A nanobody against a bacterial antibiotic biosynthesis monooxygenase family protein

This site mixes aromatic and aliphatic side chains with acidic and basic ones, spread over strands, helices and loops. A binder has to cover the greasy surfaces without burying a charge or a hydrogen-bonding group that has no partner. All structures and outcomes here are predictions, and none rests on a binding measurement.

Target sequence: MFIAVYEFDVKEGRESAFRAAWVEVTEAIYAQCGSLGSRLHSTNRPNIFVGYAQWPSRAQWEKDHVLLGEGYERARATMRDCLVSSKTIHELEVCDDYLQSEAAER

Starting nanobody: QVQLQESGGGLVQAGGSLRLSCAASGSPLSKYITGWYRQAPGKQRELVAVIKGGAIKYADSVKGRFTISRDNAKNTVYLQMDSLRPEDTAVYYCNAEDLYDPLVDYWGQGTQVTVSS

Computed backbone of the complex, before any changes:
């Protein structure tokens, strides 16, 4: 299982617009590219958000998926307008997985 | 990270054809939205064409004259430019953009295309 971790520095006052656009982008990727979904996290620093994107494999992440369209492109443009900076901070392979799912309650 | 290197620019007469190539190294182009932009002197850089997974978009000014393609096995994107006009004169840049993070993008050095009347 492959994970990409992104850090976003969002312009002051653009946080709501950024989060809405991020949702549109991640939904298009999930629907069209075979990702396992993603999460956006607030942090203890104002305007700094961390995105966690989960994929079945690095190969699936690198695959040439069909992903263009006015809605997706518009959402990406909105994200760009909301950002001061960003970076990919990690590319991870899961080596040991001890996450607990919410199992059926006793 | 991906590094991009354009080739194929030059001087051509109006009505002529030219083929630009952009070879990529360090990462597969298949994971990026890739394409071509151009910048004429004194103008802003503008989109020419983009391609991702067979989906293609062209600027209105080049539709029907230019064709973008990508060969993922050669890690190369192409721009076939036919019926060239003097207004197509510009530096042409290859670009690769991350699907997720719109600020993660990579640019080539650019290649000059000059169309004489």
């Amino acid at each position: 299982m492959f994970i990409a971790v992104y850090e976003f520095d969002v312009k002051e006052g653009r946080e709501s617009a950024f989060r809405a656009a991020w949702v549109e982008v991640t939904e298009a990727i999930y629907a069209q590219c075979g990702s396992l979904g993603s999460r956006l996290h607030s942090t203890n620093r104002p305007n700094i958000f961390v995105g966690y994107a989960q994929w079945p494999s690095r190969a699936q992440w690198e695959k040439d998926h069909v992903l263009l369209g006015e809605g997706y492109e518009r959402a990406r443009a909105t994200m760009r307008d909301c950002l001061v900076s960003s970076k990919t901070i990690h590319e991870l392979e899961v080596c040991d997985d001890y996450l607990q799912s919410e199992a059926a309650e006793r | 990270q991906v590094q991009l290197q354009e080739s194929g620019g030059g001087l051509v007469q109006a009505g002529g054809s030219l083929r630009l190539s952009c070879a990529a190294s360090g990462s597969p182009l298949s994971k990026y939205i890739t394409g071509w932009y151009r910048q004429a002197p004194g103008k802003q850089r503008e989109l020419v064409a983009v391609i991702k997974g067979g989906a293609i978009k062209y600027a209105d000014s080049v539709k029907g004259r230019f064709t973008i393609s990508r060969d993922n096995a050669k890690n190369t994107v192409y721009l076939q430019m036919d019926s060239l006009r003097p207004e197509d004169t510009a530096v042409y840049y290859c670009n690769a953009e991350d699907l997720y993070d719109p600020l993660v993008d990579y640019w080539g050095q650019g290649t000059q295309v000059t169309v004489s009347s």

Numbering runs sequentially along each chain, without an antibody scheme. Replaced residues belong to the nanobody, and the partners they touch belong to the target. Each variant is built on and compared with the baseline, the best design so far, which is initially the starting nanobody.

1. Ile33Leu in CDR1 comes with Asp101Asn and Pro102Thr in CDR3. Ile33 rests on target Leu68 and Tyr72; Asp101 touches Tyr6 and Phe8 and hydrogen-bonds to Ser86; Pro102 lies against Arg76, Met79, Arg80 and Leu83. The variant ranks far lower and has no reliable binding geometry. Losing the proline ring may loosen CDR3, although the three effects cannot be separated.

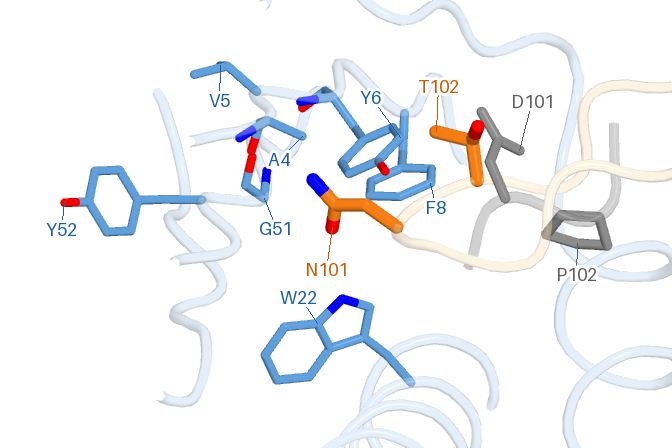
Asp101Asn and Pro102Thr laid onto the baseline pose near target Tyr6, Phe8 and Trp22, with old side chains gray, new ones orange and target residues blue. Only one of the repeated predictions is pictured each time, with dashes for its possible hydrogen bonds; only those that persist from model to model count as bonds in the text.

2. Lys31Ser shortens a CDR1 side chain lying on target Trp61 and Glu62, while Asp101Asn neutralizes the acid beside Tyr6, Phe8 and Ser86. Predicted affinity is much lower, and the placement is uncertain. Serine probably cannot cover the surface that lysine does, but neither replacement is tested alone.

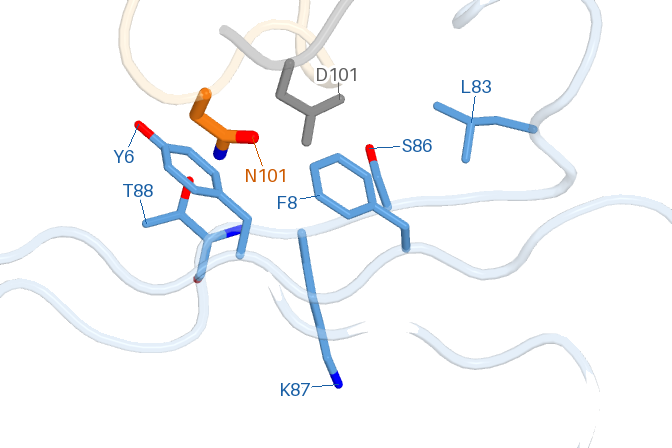
Asp101Asn overlaid on the baseline pose, with target Tyr6, Phe8 and Ser86.

3. Ala55Trp enlarges a CDR2 contact with target Leu68, and Val104Asn makes a CDR3 residue polar where it grazes Thr88. The pair is predicted to be harmful, with no dependable pose. An indole may be too large for the space alanine occupies.

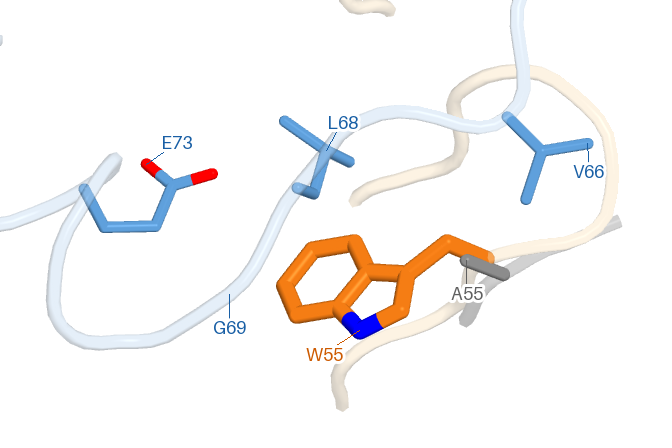
Ala55Trp with target Val66, Leu68 and Glu73.

4. Leu99Ile and Tyr100Ser alter neighbors in CDR3. Leu99 touches target Leu67 and hydrogen-bonds through its backbone to Tyr72, while Tyr100 sits among Tyr6, Trp22, Ile29 and Ala53. This variant ranks far below the baseline and cannot be placed with confidence. Serine would leave much of that hydrophobic pocket empty, and isoleucine's branching could add strain.

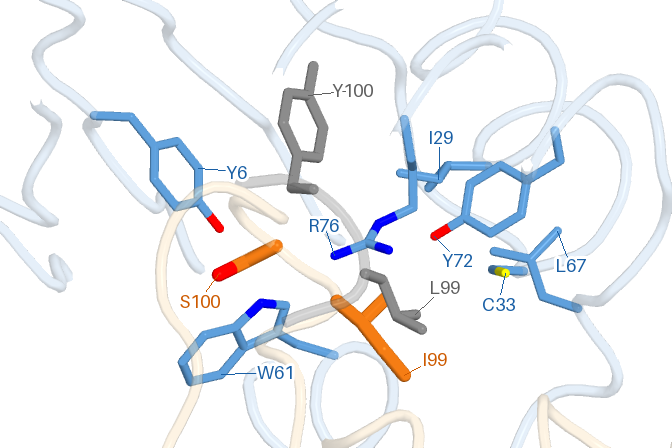
Leu99Ile and Tyr100Ser on the baseline pose, near target Tyr6, Ile29 and Leu67.

5. Lys31Asp reverses the charge beside target Trp61 and Glu62, and Pro102Val replaces the ring that meets Arg76, Met79, Arg80 and Leu83. Together they are predicted to be very damaging. No clear pose emerges, but repulsion from Glu62 and a less constrained CDR3 are both plausible causes.

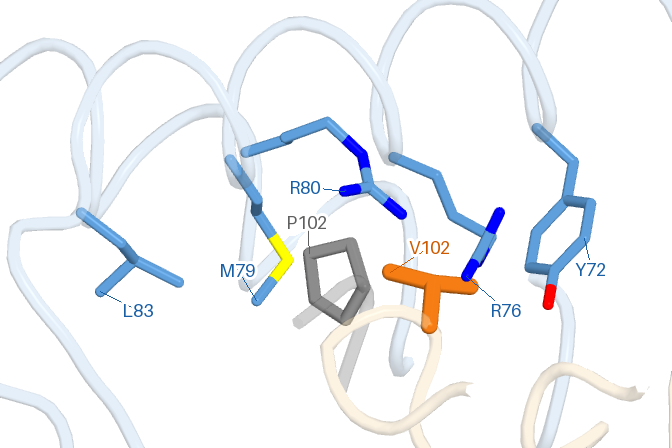
Pro102Val superimposed on the baseline pose beside target Arg76, Met79, Arg80 and Leu83.

6. Pro102Val is now combined with Ser30Asn and Ala55Tyr. CDR1's Ser30 hydrogen-bonds to the backbone of target Glu62 and touches Asp64, Ala55 meets Leu68, and Pro102 lies on the helix bearing Met79. The ranking is much lower and the geometry unresolved. Valine is hydrophobic too, so any part it plays may reflect the loss of proline's shape.

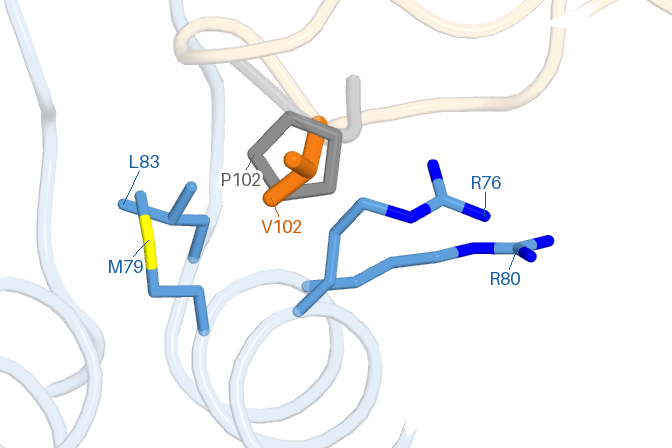
Pro102Val with target Arg76, Met79, Arg80 and Leu83.

7. Lys57Glu, Tyr100Arg and Leu103Ile change CDR2's salt bridge to target Glu73, the ring in the Tyr6 pocket, and CDR3's contact with Arg80, Leu83, Ser85 and Ser86. Predicted affinity is lower, without a trustworthy pose. Glutamate would face another acid and arginine would bring charge into a greasy pocket, either of which could be costly.

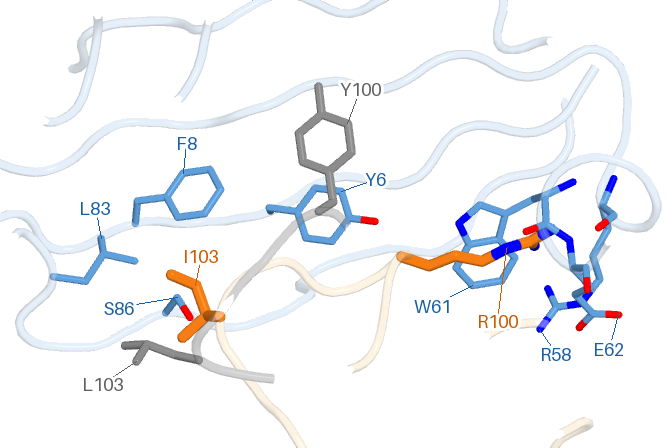
Tyr100Arg and Leu103Ile laid onto the baseline pose near target Tyr6, Trp61 and Leu83.

8. Val50Ile and Ile56Trp add bulk to CDR2, where Val50 rests on target Leu68 and Ile56 only brushes it. Pro102Asn puts an amide in place of the ring against Met79 and Leu83. The combination ranks far lower and finds no settled position. Every variant so far that removes Pro102 fares badly, which suggests the proline matters, though other changes always accompany its loss.

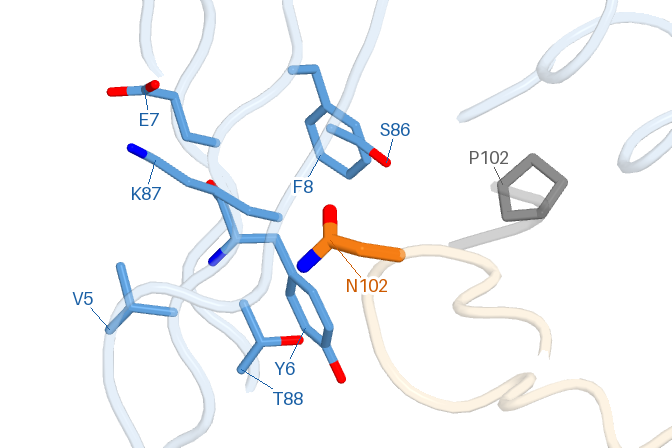
Pro102Asn overlaid on the baseline pose, with target Tyr6, Phe8 and Ser86.

9. Pro28Met, Ser30Arg and Ala55Arg introduce long side chains in CDR1 and CDR2. Pro28 touches target Glu62, Ser30 meets Glu62 and Asp64, and Ala55 contacts Leu68. The set is predicted to be strongly harmful, and its placement is unreliable. Arginine might seem suited to the nearby acids, but crowding or altered loop shape may outweigh the attraction.

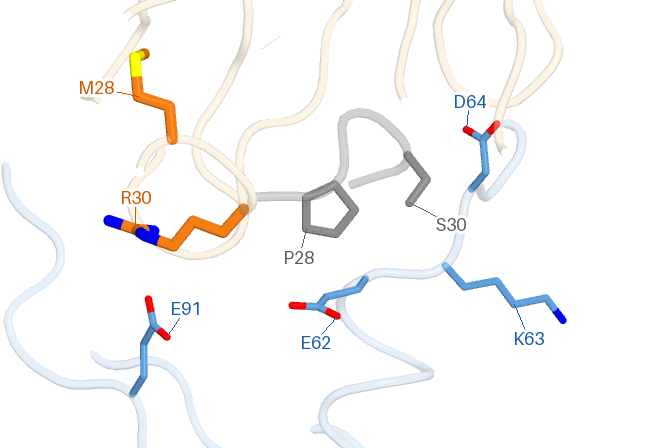
Ser30Arg and Pro28Met on the baseline pose beside target Glu62, Lys63 and Asp64.

10. Glu97Gly and Asp101Asn remove two acids from CDR3. Glu97 forms a salt bridge with target Arg76, and Asp101 lies by Tyr6 and Phe8 while hydrogen-bonding to Ser86. The variant ranks far higher and becomes the baseline. Gly97 makes no lasting contact, whereas Asn101 hydrogen-bonds to the backbone of Ser86 and, through its own backbone, to Arg76. The nanobody also shifts: framework Tyr37 gains a hydrogen bond to target Glu73, Val50 meets Val66 and Lys52 packs against Asp64, while Ser30 leaves Glu62 and Asp64 and Lys31 leaves Trp61. Glycine may let CDR3 settle into a position that suits a neutral amide. Since Asp101Asn also appears in variants 1 and 2, any benefit from it seems to depend on context.

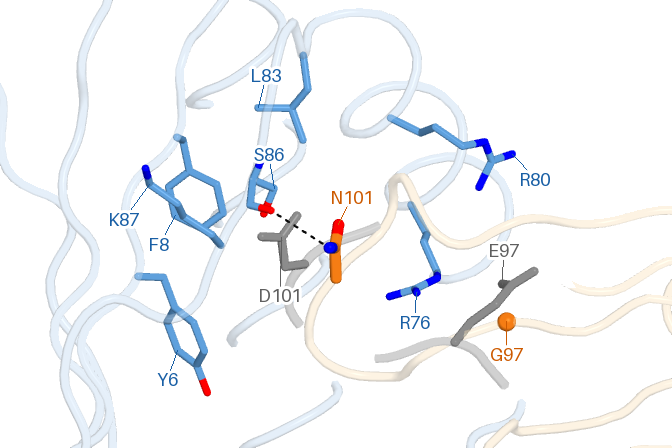
Asp101Asn and Glu97Gly with target Tyr6, Phe8, Arg76 and Ser86.

11. On this baseline, Gly53Tyr and Tyr58Val change CDR2 residues that only skim target Asp64 and Leu68, respectively. Predicted affinity falls sharply, and no pose is well defined. Such light contacts do not explain the result; the loop may need glycine's backbone freedom or the tyrosine's support.

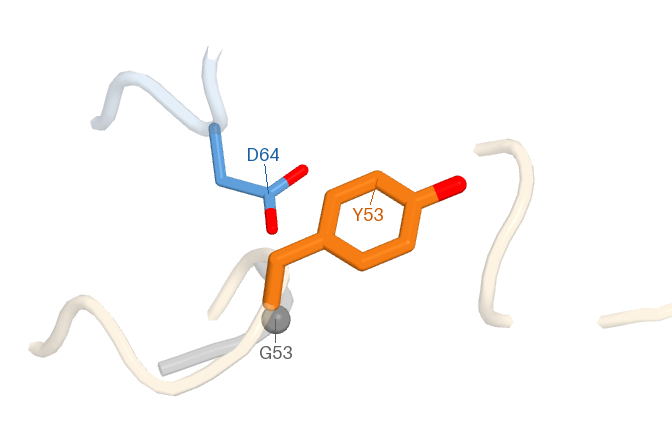
Gly53Tyr laid onto the baseline pose beside target Asp64.

12. Lys52Arg, Gly53His and Ala55Trp all enlarge CDR2. Lys52 forms a salt bridge with target Asp64, Gly53 grazes that acid, and Ala55 now rests on Asp64 and Val66. The result ranks much lower, with an uncertain orientation. Arginine preserves the charge, so crowding against the target loop is a likelier explanation.

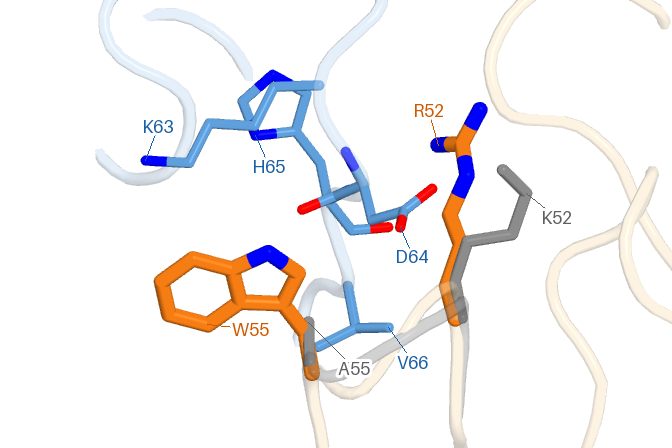
Lys52Arg and Ala55Trp superimposed on the baseline pose near target Asp64, His65 and Val66.

13. Ala55Gly removes the methyl against target Asp64 and Val66. In CDR3, Asp98Ser changes a residue whose backbone hydrogen-bonds to Arg76, and Leu103Pro replaces the contact with Leu83 and Ser85. These replacements are predicted to be severely damaging, leaving no credible pose. Packing is probably lost on both loops, and a second consecutive proline could distort CDR3.

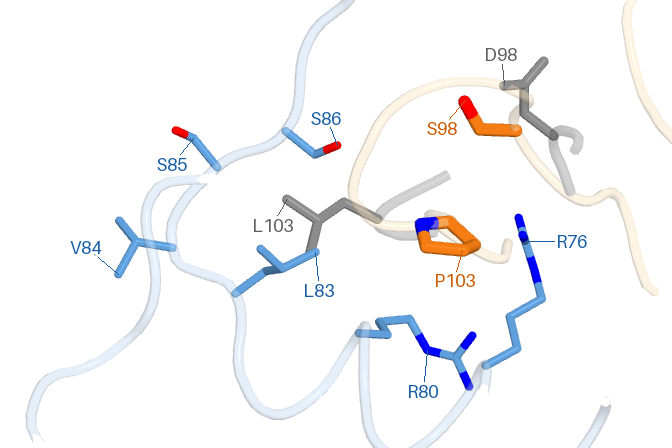
Leu103Pro and Asp98Ser on the baseline pose, with target Arg76, Leu83 and Ser85.

14. Val50Trp expands the contact with target Val66. Tyr100Gln removes a ring that now lies against Tyr6, Trp55 and Trp61 and hydrogen-bonds to the Trp61 backbone. Predicted affinity is far lower and the arrangement doubtful. Glutamine can hydrogen-bond but offers no aromatic face, and the tryptophan may not fit.

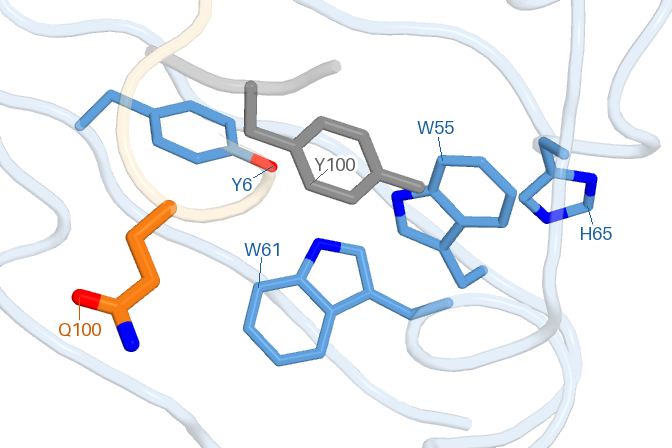
Tyr100Gln overlaid on the baseline pose among target Tyr6, Trp55, Trp61 and His65.

15. Val50Tyr, Gly53Leu and Ile56Leu reshape CDR2, where Val50 sits on target Val66, Gly53 skims Asp64 and Ile56 brushes Val66. The variant ranks well below the baseline, with no convincing placement. This face may simply lack room for extra bulk.

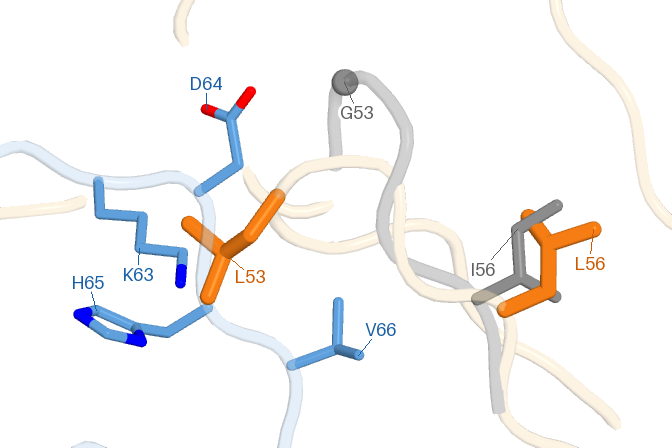
Gly53Leu and Ile56Leu laid onto the baseline pose near target Asp64 and Val66.

16. Thr34Val changes a CDR1 residue with no stable target contact, and Gly54Ser changes a CDR2 residue that grazes Asp64. Tyr100Phe removes the hydroxyl from the residue that packs among Tyr6, Trp55 and Trp61 and hydrogen-bonds to the Trp61 backbone. The combination is predicted to be advantageous and is carried forward as the baseline. Phe100 keeps the aromatic contacts without the hydrogen bond, while Val34 and Ser54 gain no new partners. The ring thus seems to matter more than the hydroxyl, but the gain could also come from effects of the other replacements on loop shape.

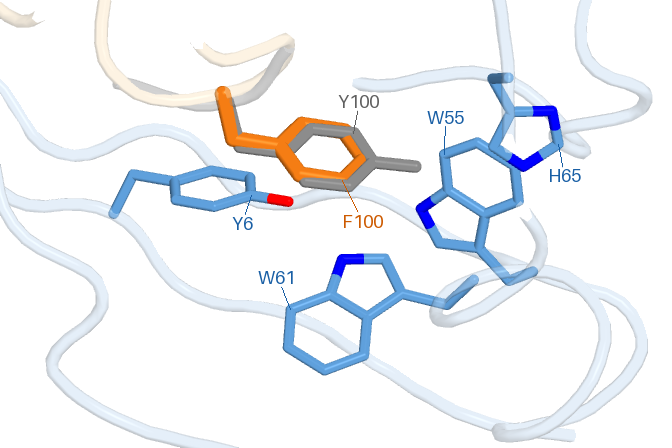
Tyr100Phe with target Tyr6, Trp55, Trp61 and His65.

17. Gly53Ser adds a side chain next to target Asp64, and Leu99Phe enlarges a residue nestled against Ile29, His65 and Leu67, its backbone bonded to Arg76. Asp105Gly removes CDR3's salt bridge to Arg80. The variant ranks far lower and has no secure pose. The lost ion pair, an overfilled pocket or a constrained CDR2 could each contribute.

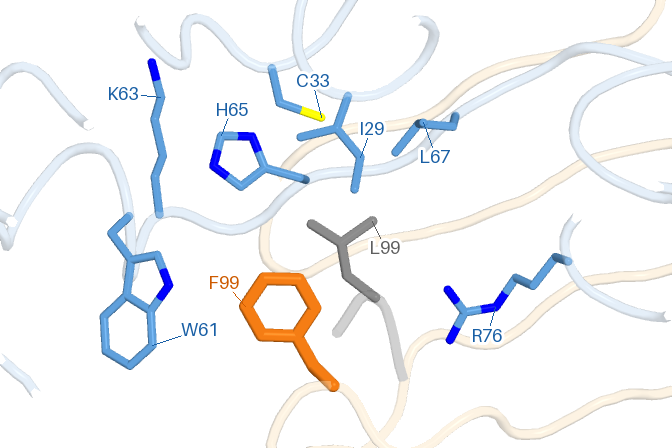
Leu99Phe on the baseline pose near target Ile29, His65 and Leu67.

The best design is variant 16, which carries Thr34Val, Gly54Ser, Glu97Gly, Tyr100Phe and Asp101Asn. It ranks far above the start, and its interface is predicted with confidence.

Final nanobody: QVQLQESGGGLVQAGGSLRLSCAASGSPLSKYIVGWYRQAPGKQRELVAVIKGSAIKYADSVKGRFTISRDNAKNTVYLQMDSLRPEDTAVYYCNAGDLFNPLVDYWGQGTQVTVSS

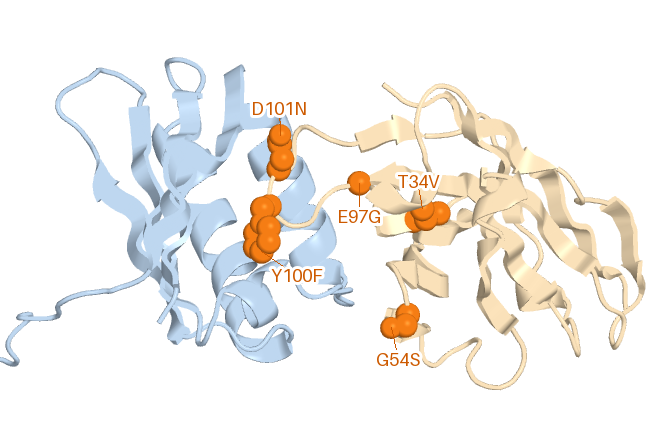
The whole final complex, with the target pale blue, the nanobody pale orange and side chains that differ from the start as orange spheres.

The predictions favor an interface built around a largely hydrophobic CDR3. It places an aromatic ring at 100 among target Tyr6, Trp55 and Trp61, leucine at 99 against Ile29 and Leu67, and proline at 102 and leucine at 103 around Leu83. Glycine at 97 is favored together with a neutral amide at 101, which bonds to target Ser86. Backbone hydrogen bonds engage Arg76, and an acid at 105 pairs with Arg80.

Beyond CDR3, the favored design keeps Lys52 against target Asp64 and compact Val50 and Ala55 against Val66. Lys57 hydrogen-bonds to target Gln32 and the Val66 backbone, while framework Tyr37 and Leu47 meet Glu73 and Leu68. The predictions argue against small or strongly polar side chains at 100, replacing Pro102 or Gly53, and bulky residues at 50 or 55. Because every variant combines replacements, these preferences are inferred from recurring patterns and modelled contacts.